User: My target is a dynein light chain from Echinostomatoidea, and my binder is a nanobody.

Target: MDETSAVVQGCTMSDEMLEDAVFTAAEAMEKFEQNRDVATYIKREFDRKHSETWHCIVGRDYGSFISHEAEHFVDFKSGDRAVLLYRTC

Starting nanobody: QVQLVESGGGLVQAGGSLRLSCTASGRTFSILLLAWFRQAPGKEREFLATVRVSNGTAYYMDSVKGRFTISRDKGKNTVYLQMDSLKPEDTAVYYCTALVRDSNAYFYWGQGTQVTVSS

Computed backbone of the complex, before any changes:
């Protein structure tokens, strides 16, 4: 993998759900400046579209290790910010 | 294993237009989204527009909606960004990205092309 390509840390979502995560994060970052507000928007949209219960973390430099429902996890970068989005029962 | 090469950047006067191109090569059959970002000096990278490869549906951020148009030439693995009514604040390096899925998902980025809008 060349150095210009590596931005997604992990993903176990369907293709359509992954596309929605990317679109929703972009929309949230347009609407809100604060990372907490961005994360809140993404979480709420995913709860509405993809059934509860989702969790979202937005930041620039953090470590994470979480448990999640199978097929309901993504950790990606949008611009200079990382987005961790996952579902639990 | 996707390479992206942007072209079409340059110097343009405010109110003018410019068309950027981005050609994807390599394992392009797994591309889900093609998108454009930009980064002005001292600023974070900013998402601008994306197109879904499967059906051509485009999405735009409000900051560029109505002025910028993303499109693609399916047969040539090329995505375009038509930029109209350019403003000095549009000055930035413009990056093409591809979201690629095979067993995992990856974003691939081009090297960028400079756009400078003079007043």
């Amino acid at each position: 993998m060349d150095e210009t390509s590596a931005v997604v840390q992990g993903c176990t979502m369907s293709d359509e759900m992954l596309e929605d995560a990317v679109f929703t994060a972009a929309e949230a970052m347009e609407k809100f400046e604060q990372n907490r507000d961005v994360a809140t928007y993404i979480k709420r949209e995913f709860d509405r579209k993809h059934s509860e219960t989702w969790h979202c973390i937005v930041g620039r430099d953090y470590g994470s290790f979480i448990s999640h429902e199978a097929e309901h996890f993504v950790d990606f970068k949008s611009g200079d910010r990382a987005v961790l989005l996952y579902r639990t029962c | 294993q996707v390479q992206l090469v942007e072209s079409g950047g340059g110097l343009v006067q405010a109110g003018g237009s410019l068309r950027l191109s981005c050609t994807a090569s390599g394992r392009t059959f797994s591309i889900l989204l093609l998108a454009w970002f930009r980064q002005a000096p001292g600023k974070e990278r900013e998402f601008l527009a994306t197109v879904r490869v499967s059906n051509g549906t485009a999405y735009y951020m409000d900051s560029v909606k109505g002025r910028f148009t993303i499109s693609r030439d399916k047969g040539k693995n090329t995505v375009y960004l038509q930029m109209d009514s350019l403003k000095p604040e549009d000055t930035a390096v413009y990056y093409c990205t591809a979201l690629v899925r095979d067993s995992n998902a990856y974003f691939y980025w081009g090297q960028g092309t400079q756009v400078t809008v003079s007043s």

What is the site like?

Reply: It centres on a helix where the target's hydrophobic Leu18, Val22, Phe23 and Ala26 lie among acidic Asp15, Glu19, Asp20, Glu27 and Glu30. Numbering is sequential along each chain, not by an antibody scheme. All structures and outcomes here are computed predictions, and real binding may differ.

User: Do tyrosine 59 to leucine and phenylalanine 107 to isoleucine make a better binder? Tyr59 touches target Phe23; Phe107 touches target Val7, Val8, Val22 and Phe76.

Reply: Yes, a better one is predicted, making this the best design so far. Leu59 adds target Ala26 and Glu27, while Ile107 keeps only Val8 but gains a backbone hydrogen bond with Ala6. Wider coverage of the helix may help.

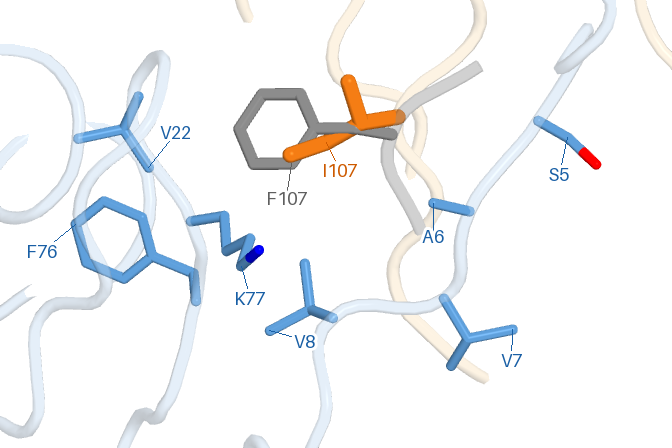
Phenylalanine 107 to isoleucine near target Ala6 and Val8, with the old side chain gray, the new orange and the target blue. These views use one predicted model apiece and draw its polar contacts as dashes; the description keeps to bonds found in a majority of the models.

User: Do leucine 33 to isoleucine, arginine 52 to serine, alanine 58 to threonine and tyrosine 106 to phenylalanine improve or spoil binding? On the target, Leu33 touches Val22, Arg52 forms salt bridges with Glu19 and Asp20, Ala58 grazes Phe23, and Tyr106 touches Val7.

Reply: They are expected to spoil it. No reliable pose emerges, perhaps because serine cannot form those salt bridges.

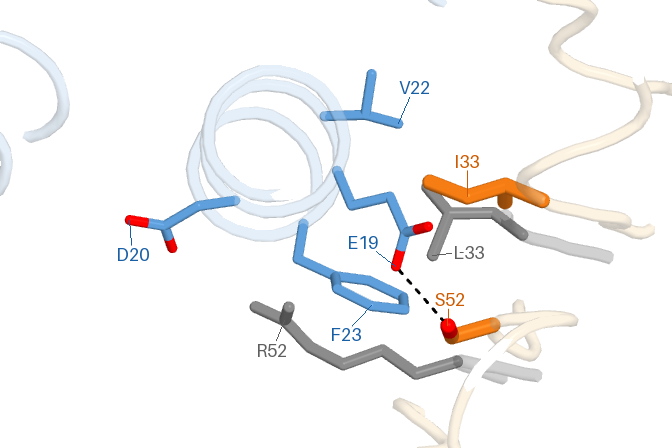
Arginine 52 to serine and leucine 33 to isoleucine near target Glu19, Asp20 and Val22.

User: Serine 54 to glutamate with arginine 101 to phenylalanine: keep or toss? Ser54 grazes target Glu19; Arg101 bonds to target Asp15 and the Met13 backbone.

Reply: Toss; predicted binding is far worse, with no settled pose. Adding negative charge and removing positive charge probably suits this acidic surface poorly.

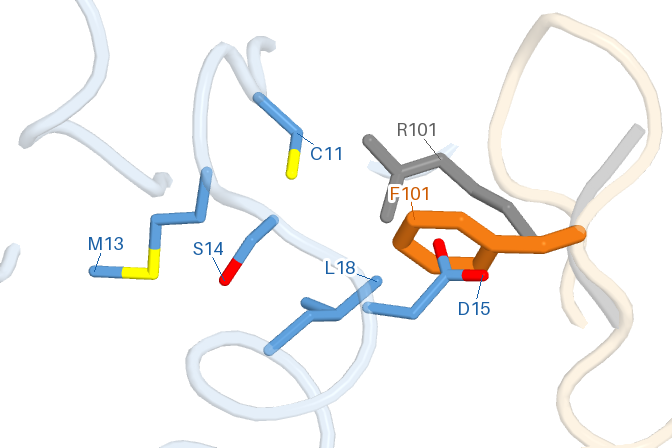
Arginine 101 to phenylalanine, overlaid on the earlier pose, near target Met13 and Asp15.

User: Do leucine 32 to isoleucine, alanine 58 to serine, leucine 59 to proline and tyrosine 106 to glycine help? In order, they touch target Asp15 and Leu18, Phe23 faintly, the helix around Ala26, and Val7.

Reply: No, the prediction is far worse and the placement uncertain. Proline may distort the binder's strand, and glycine gives up packing.

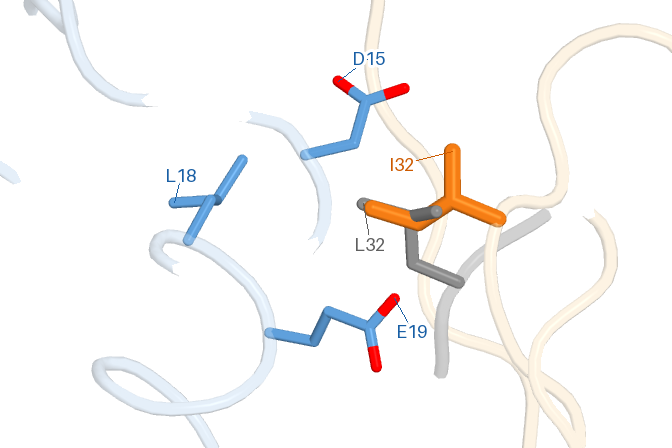
Leucine 32 to isoleucine near target Asp15 and Leu18.

User: How do leucine 32 to tyrosine, arginine 52 to glutamate, alanine 105 to threonine and tyrosine 108 to threonine affect binding? The first two hold the helix; Ala105 meets target Val8, and Tyr108 target Thr4 and Ser5.

Reply: They should spoil it badly, and no pose is trustworthy. Glu52 would plausibly repel target Glu19 and Asp20.

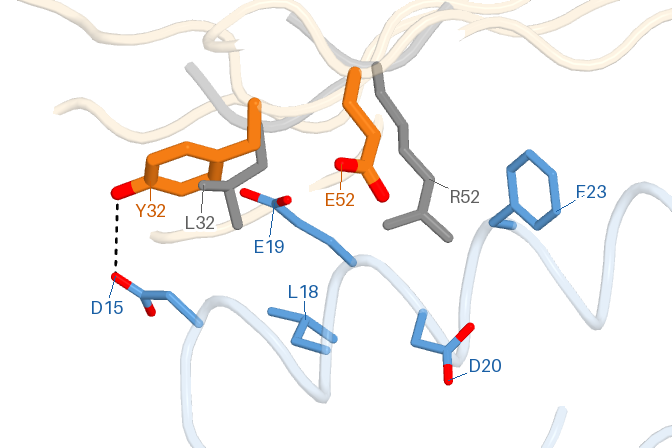
Arginine 52 to glutamate and leucine 32 to tyrosine near target Asp15, Glu19 and Asp20.

User: Keep or toss leucine 32 to lysine with tyrosine 108 to histidine? The originals rest on target Asp15 and Leu18, and on Thr4 and Ser5.

Reply: Toss; modelled binding worsens. Lys32 gains a salt bridge with target Asp15 but leaves Leu18, and His108 only skims its neighbours. The charge pair apparently cannot repay the lost packing.

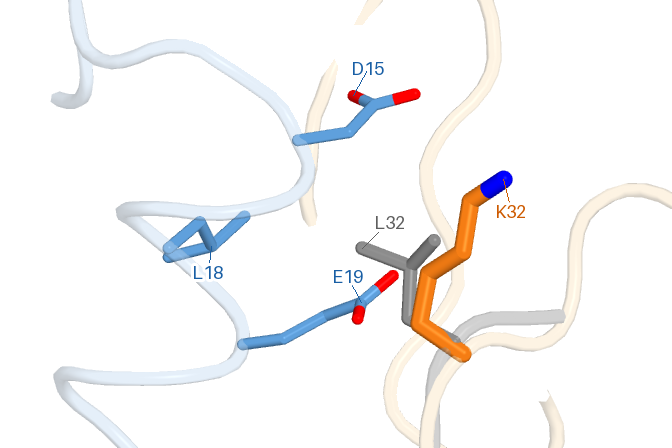
Leucine 32 to lysine near target Asp15, Leu18 and Glu19.

User: Is the binder better with leucine 33 to isoleucine, arginine 52 to valine and alanine 105 to glycine? They touch target Val22, the Glu19 and Asp20 pair, and Val8, respectively.

Reply: No, it is computed to be far worse, without a dependable pose. Losing the charge of Arg52 is again a suspect.

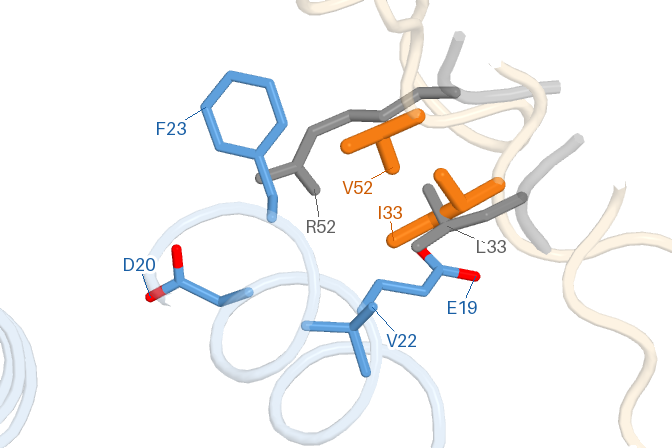
Arginine 52 to valine and leucine 33 to isoleucine near target Glu19, Asp20 and Val22.

User: What is the effect of leucine 33 to isoleucine, threonine 50 to leucine, tyrosine 106 to aspartate and isoleucine 107 to phenylalanine? In order, they meet target Val22, Phe23, Val7, and Ala6 and Val8.

Reply: Predicted binding improves greatly, so this becomes the best design so far. On the target, Ile33 adds Glu19, Leu50 adds Ala26, Asp106 hydrogen-bonds to the Val8 backbone, and Phe107 regains Val7 and Val22. Fuller hydrophobic packing is a likely reason, though no single mutation can be credited.

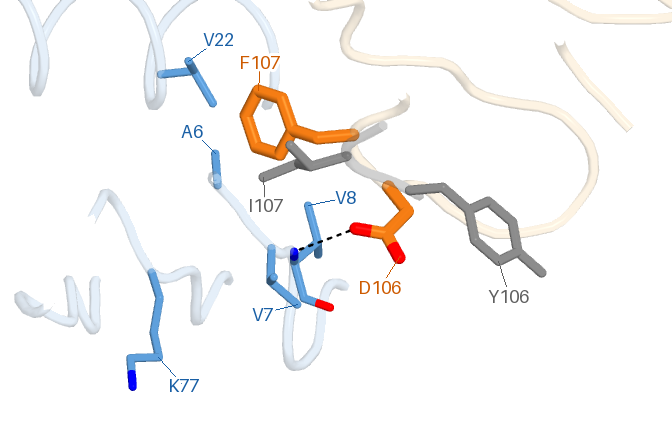
Isoleucine 107 to phenylalanine and tyrosine 106 to aspartate near target Val7, Val8 and Val22.

User: Isoleucine 33 to glutamine, arginine 52 to asparagine, serine 54 to alanine and alanine 58 to glycine: keep or toss? The first three contact target Glu19, among others, and Ala58 brushes Phe23.

Reply: Toss; expected binding falls sharply. The nanobody sits differently, with Gln33 and Asn52 near target Phe23 and Gly58 bonding to the backbone of Asp2 and Thr4. Losing the grip on Glu19 may explain the move.

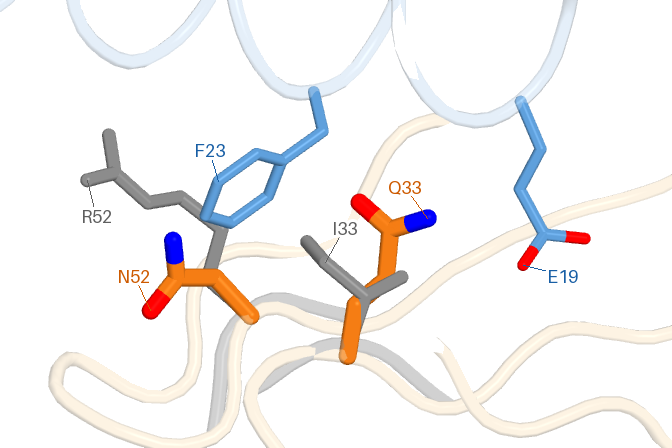
Arginine 52 to asparagine and isoleucine 33 to glutamine near target Glu19 and Phe23, with the old binder overlaid on the new pose.

User: Do leucine 99 to alanine and alanine 105 to phenylalanine improve things? Leu99 lies against target Leu18 and Val22; Ala105 grazes Val8 and Leu18.

Reply: No, the prediction is much worse. Phe105 reaches all three target residues, but Ala99 loses contact and binder Asp106 loses its hydrogen bond. The ring seems a poor substitute for that leucine.

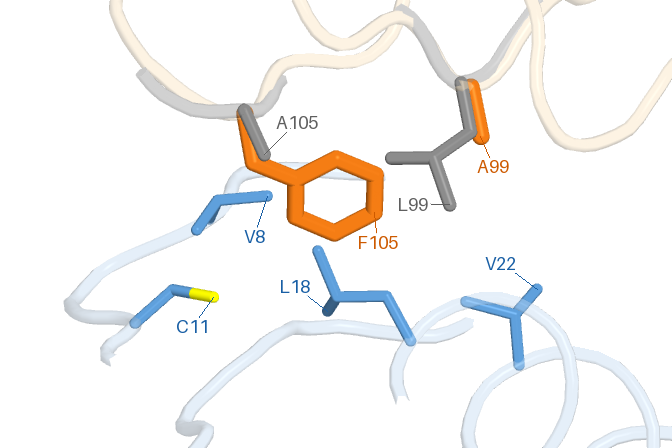
Alanine 105 to phenylalanine and leucine 99 to alanine near target Val8, Leu18 and Val22.

User: Do phenylalanine 29 to serine, leucine 59 to tryptophan and arginine 101 to lysine help or hurt? Phe29 makes no lasting contact, Leu59 covers target Phe23, Ala26 and Glu27, and Arg101 holds target Met13 and Asp15.

Reply: They are predicted to help, and this variant is now the best design so far. Trp59 reaches target Glu30 and hydrogen-bonds to Glu27. Lys101 keeps both polar bonds and adds target Cys11 and Leu18, while Ser29 stays clear. The pose shifts, pairing binder Glu44 and Arg45 with target Arg60 and Asp80. Any of these gains may contribute.

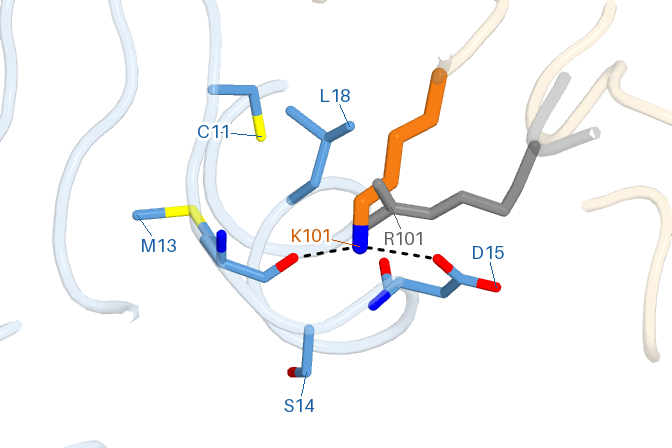
Arginine 101 to lysine near target Cys11, Met13, Asp15 and Leu18.

User: Keep or toss arginine 52 to lysine, leucine 99 to glutamate and phenylalanine 107 to tryptophan? Arg52 bridges target Glu19 and Asp20; the others touch Val22.

Reply: Toss; modelled binding is far worse and the pose unresolved. Lysine preserves the charge, but Glu99 would put an acid against a hydrophobic patch, a plausible cause.

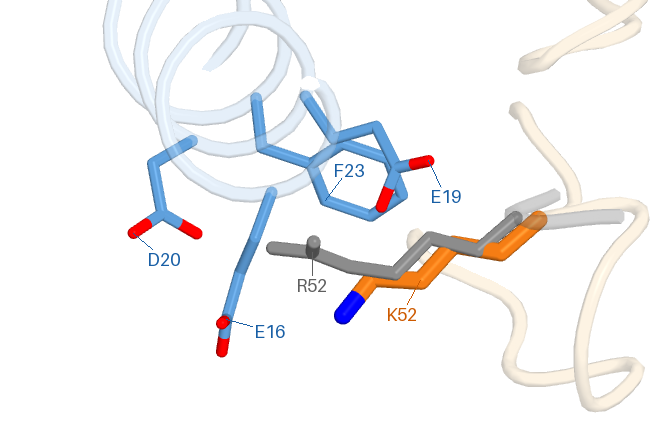
Arginine 52 to lysine, overlaid on the earlier pose, near target Glu19 and Asp20.

User: Do leucine 32 to tyrosine and aspartate 106 to isoleucine make a better binder? Leu32 touches target Asp15, Leu18 and Glu19; Asp106 now has no stable partner.

Reply: No, a far worse one is expected, with no clear placement. Tyrosine may be too bulky there.

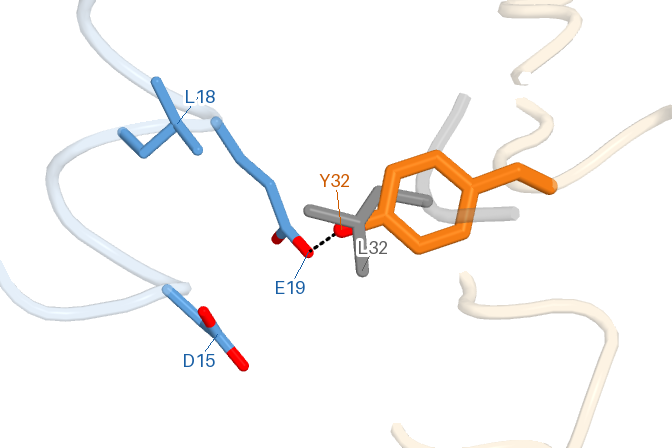
Leucine 32 to tyrosine near target Asp15, Leu18 and Glu19.

User: And leucine 32 to tyrosine with leucine 50 to glycine, where Leu50 covers target Val22 and Phe23?

Reply: That is predicted to spoil binding severely, again without a credible pose. Glycine would probably leave a hollow over the helix.

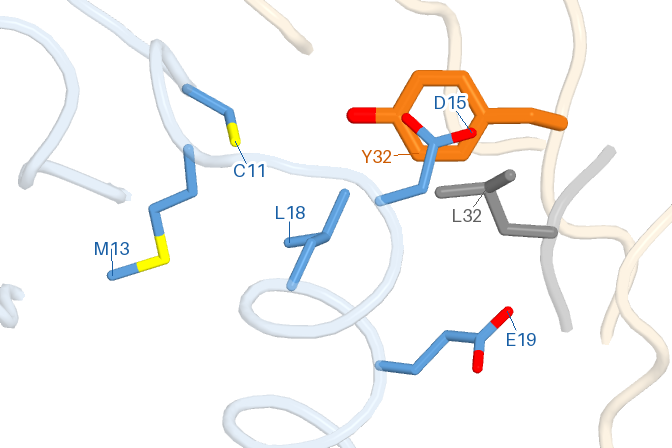
Leucine 32 to tyrosine among target Cys11, Asp15, Leu18 and Glu19.

User: Leucine 32 to asparagine, serine 103 to arginine, aspartate 106 to asparagine and phenylalanine 107 to leucine: keep or toss? Leu32 and Phe107 touch the helix, Ser103 skims target Gly10 and Cys11, and Asp106 is free.

Reply: Toss; computed binding is much worse and the pose doubtful. Reduced hydrophobic cover of target Leu18 and Val22 could be why.

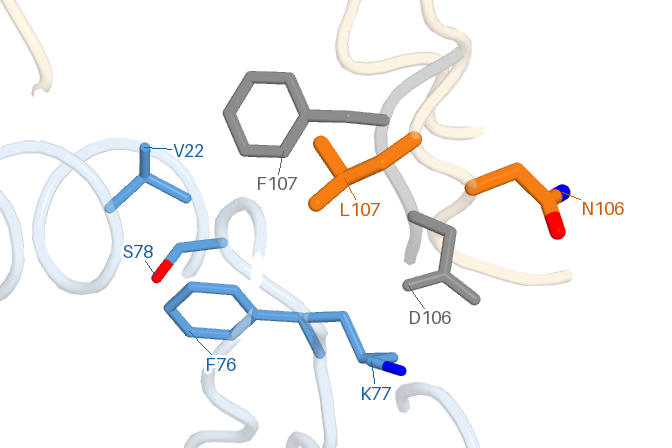
Phenylalanine 107 to leucine and aspartate 106 to asparagine, overlaid on the earlier pose, near target Val22 and Phe76.

User: Do leucine 32 to isoleucine and leucine 50 to phenylalanine help? Together those leucines span target Asp15, Leu18, Glu19, Val22 and Phe23.

Reply: No, the prediction is far worse. Ile32 loses target Glu19, Phe50 loses Val22, and binder Phe47 leaves Val22 and Met29. Shape seems to matter as well as hydrophobicity.

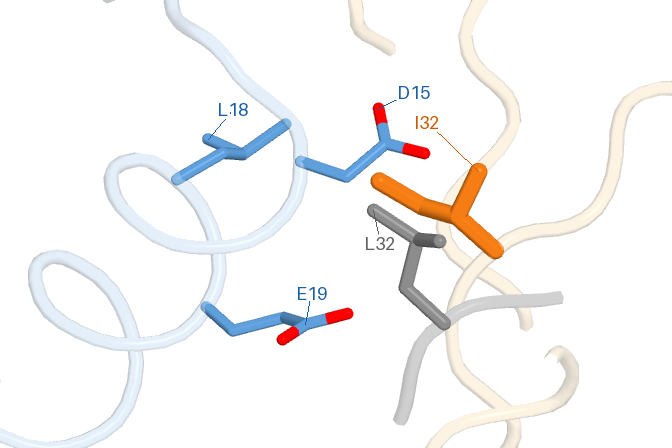
Leucine 32 to isoleucine beside target Asp15, Leu18 and Glu19.

User: Does leucine 32 to glutamine with asparagine 104 to tyrosine improve or spoil binding? Leu32 sits as before, and Asn104 touches target Gly10.

Reply: It is expected to spoil it badly. Gln32 hydrogen-bonds to target Glu19 but leaves Leu18, Tyr104 makes only glancing contact, and binder Leu99 loses Val22. As with lysine, a polar bond seems not to replace packing.

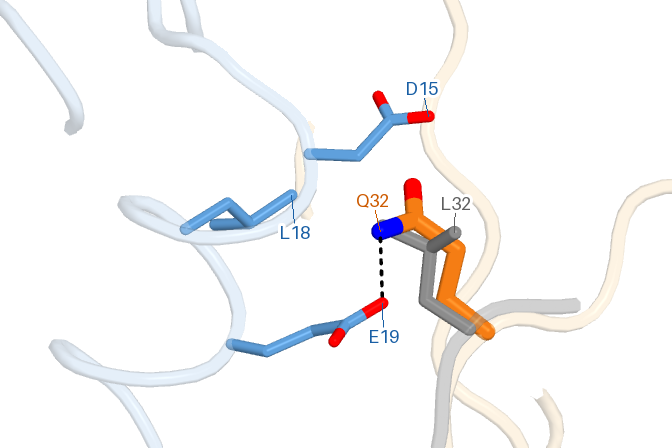
Leucine 32 to glutamine near target Asp15, Leu18 and Glu19.

User: Keep or toss isoleucine 33 to leucine, serine 54 to lysine and serine 103 to arginine? Ile33 touches target Glu19, Val22 and Phe23; the serines brush Glu19, and Gly10 and Cys11.

Reply: Toss; predicted binding worsens. Leu33 keeps those contacts, and neither new charge finds a partner. Binder Leu32 loses target Leu18 and binder Arg45 its salt bridge, which may account for it.

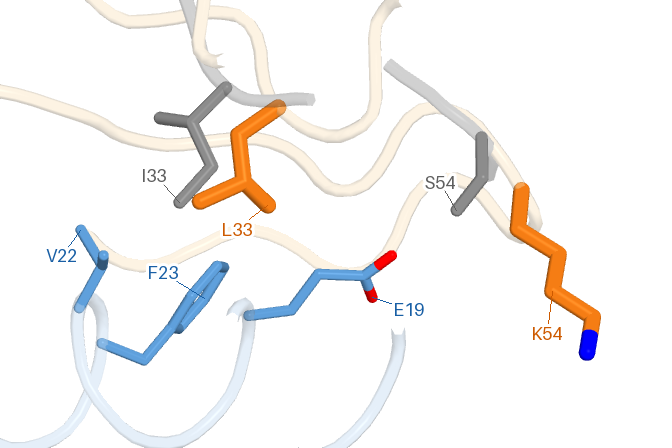
Isoleucine 33 to leucine and serine 54 to lysine near target Glu19, Val22 and Phe23.

User: Is the binder better with leucine 50 to isoleucine, arginine 52 to serine, serine 54 to tyrosine and lysine 101 to threonine? On the target, Leu50 covers Val22 and Phe23, Ser54 grazes Glu19, and the basic pair bridge Asp15, Glu19 and Asp20.

Reply: No, it is modelled as worse. Ser52 hydrogen-bonds to target Glu19, but Ile50 loses Val22, and Tyr54 and Thr101 make only faint contact. The three missing salt bridges probably matter.

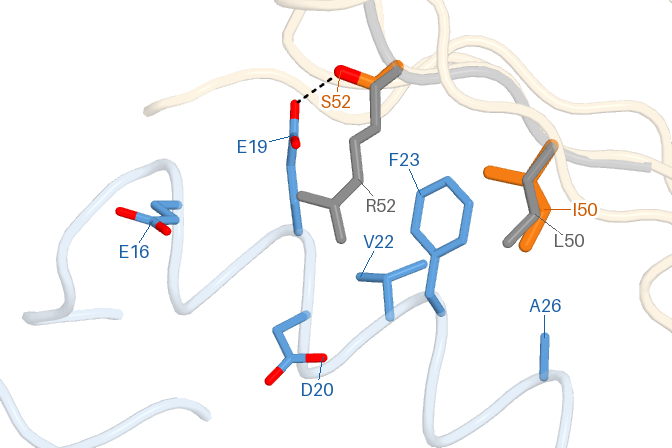
Arginine 52 to serine and leucine 50 to isoleucine near target Glu19, Asp20, Val22 and Phe23.

User: Which design is best overall?

Reply: The one carrying Ser29, Ile33, Leu50, Trp59, Lys101 and Asp106, with Phe107 restored. It is predicted to bind far better than the start, with a confidently modelled interface.

Final nanobody: QVQLVESGGGLVQAGGSLRLSCTASGRTSSILILAWFRQAPGKEREFLALVRVSNGTAWYMDSVKGRFTISRDKGKNTVYLQMDSLKPEDTAVYYCTALVKDSNADFYWGQGTQVTVSS

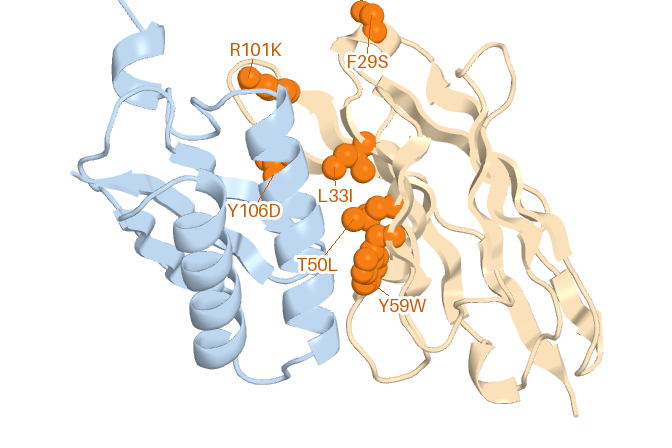
The final complex, with the target pale blue, the binder pale orange and side chains that differ from the start as orange spheres.

User: What does this target want from a binder?

Reply: The predictions favor close hydrophobic packing on target Leu18, Val22, Phe23 and Ala26, supplied by binder Leu32, Ile33, Phe47, Leu50, Leu99 and Phe107, with Trp59 extending along the helix. They also favor positive charges that meet specific acids: binder Arg52 at target Glu19 and Asp20, Lys101 at Asp15, and Arg45 at Asp80.

They disfavor shrinking the central leucines, making them polar, or adding charges without partners. Every variant replacing binder Leu32 or Arg52 fares worse, but mutations always come in groups, so each position's role remains an inference.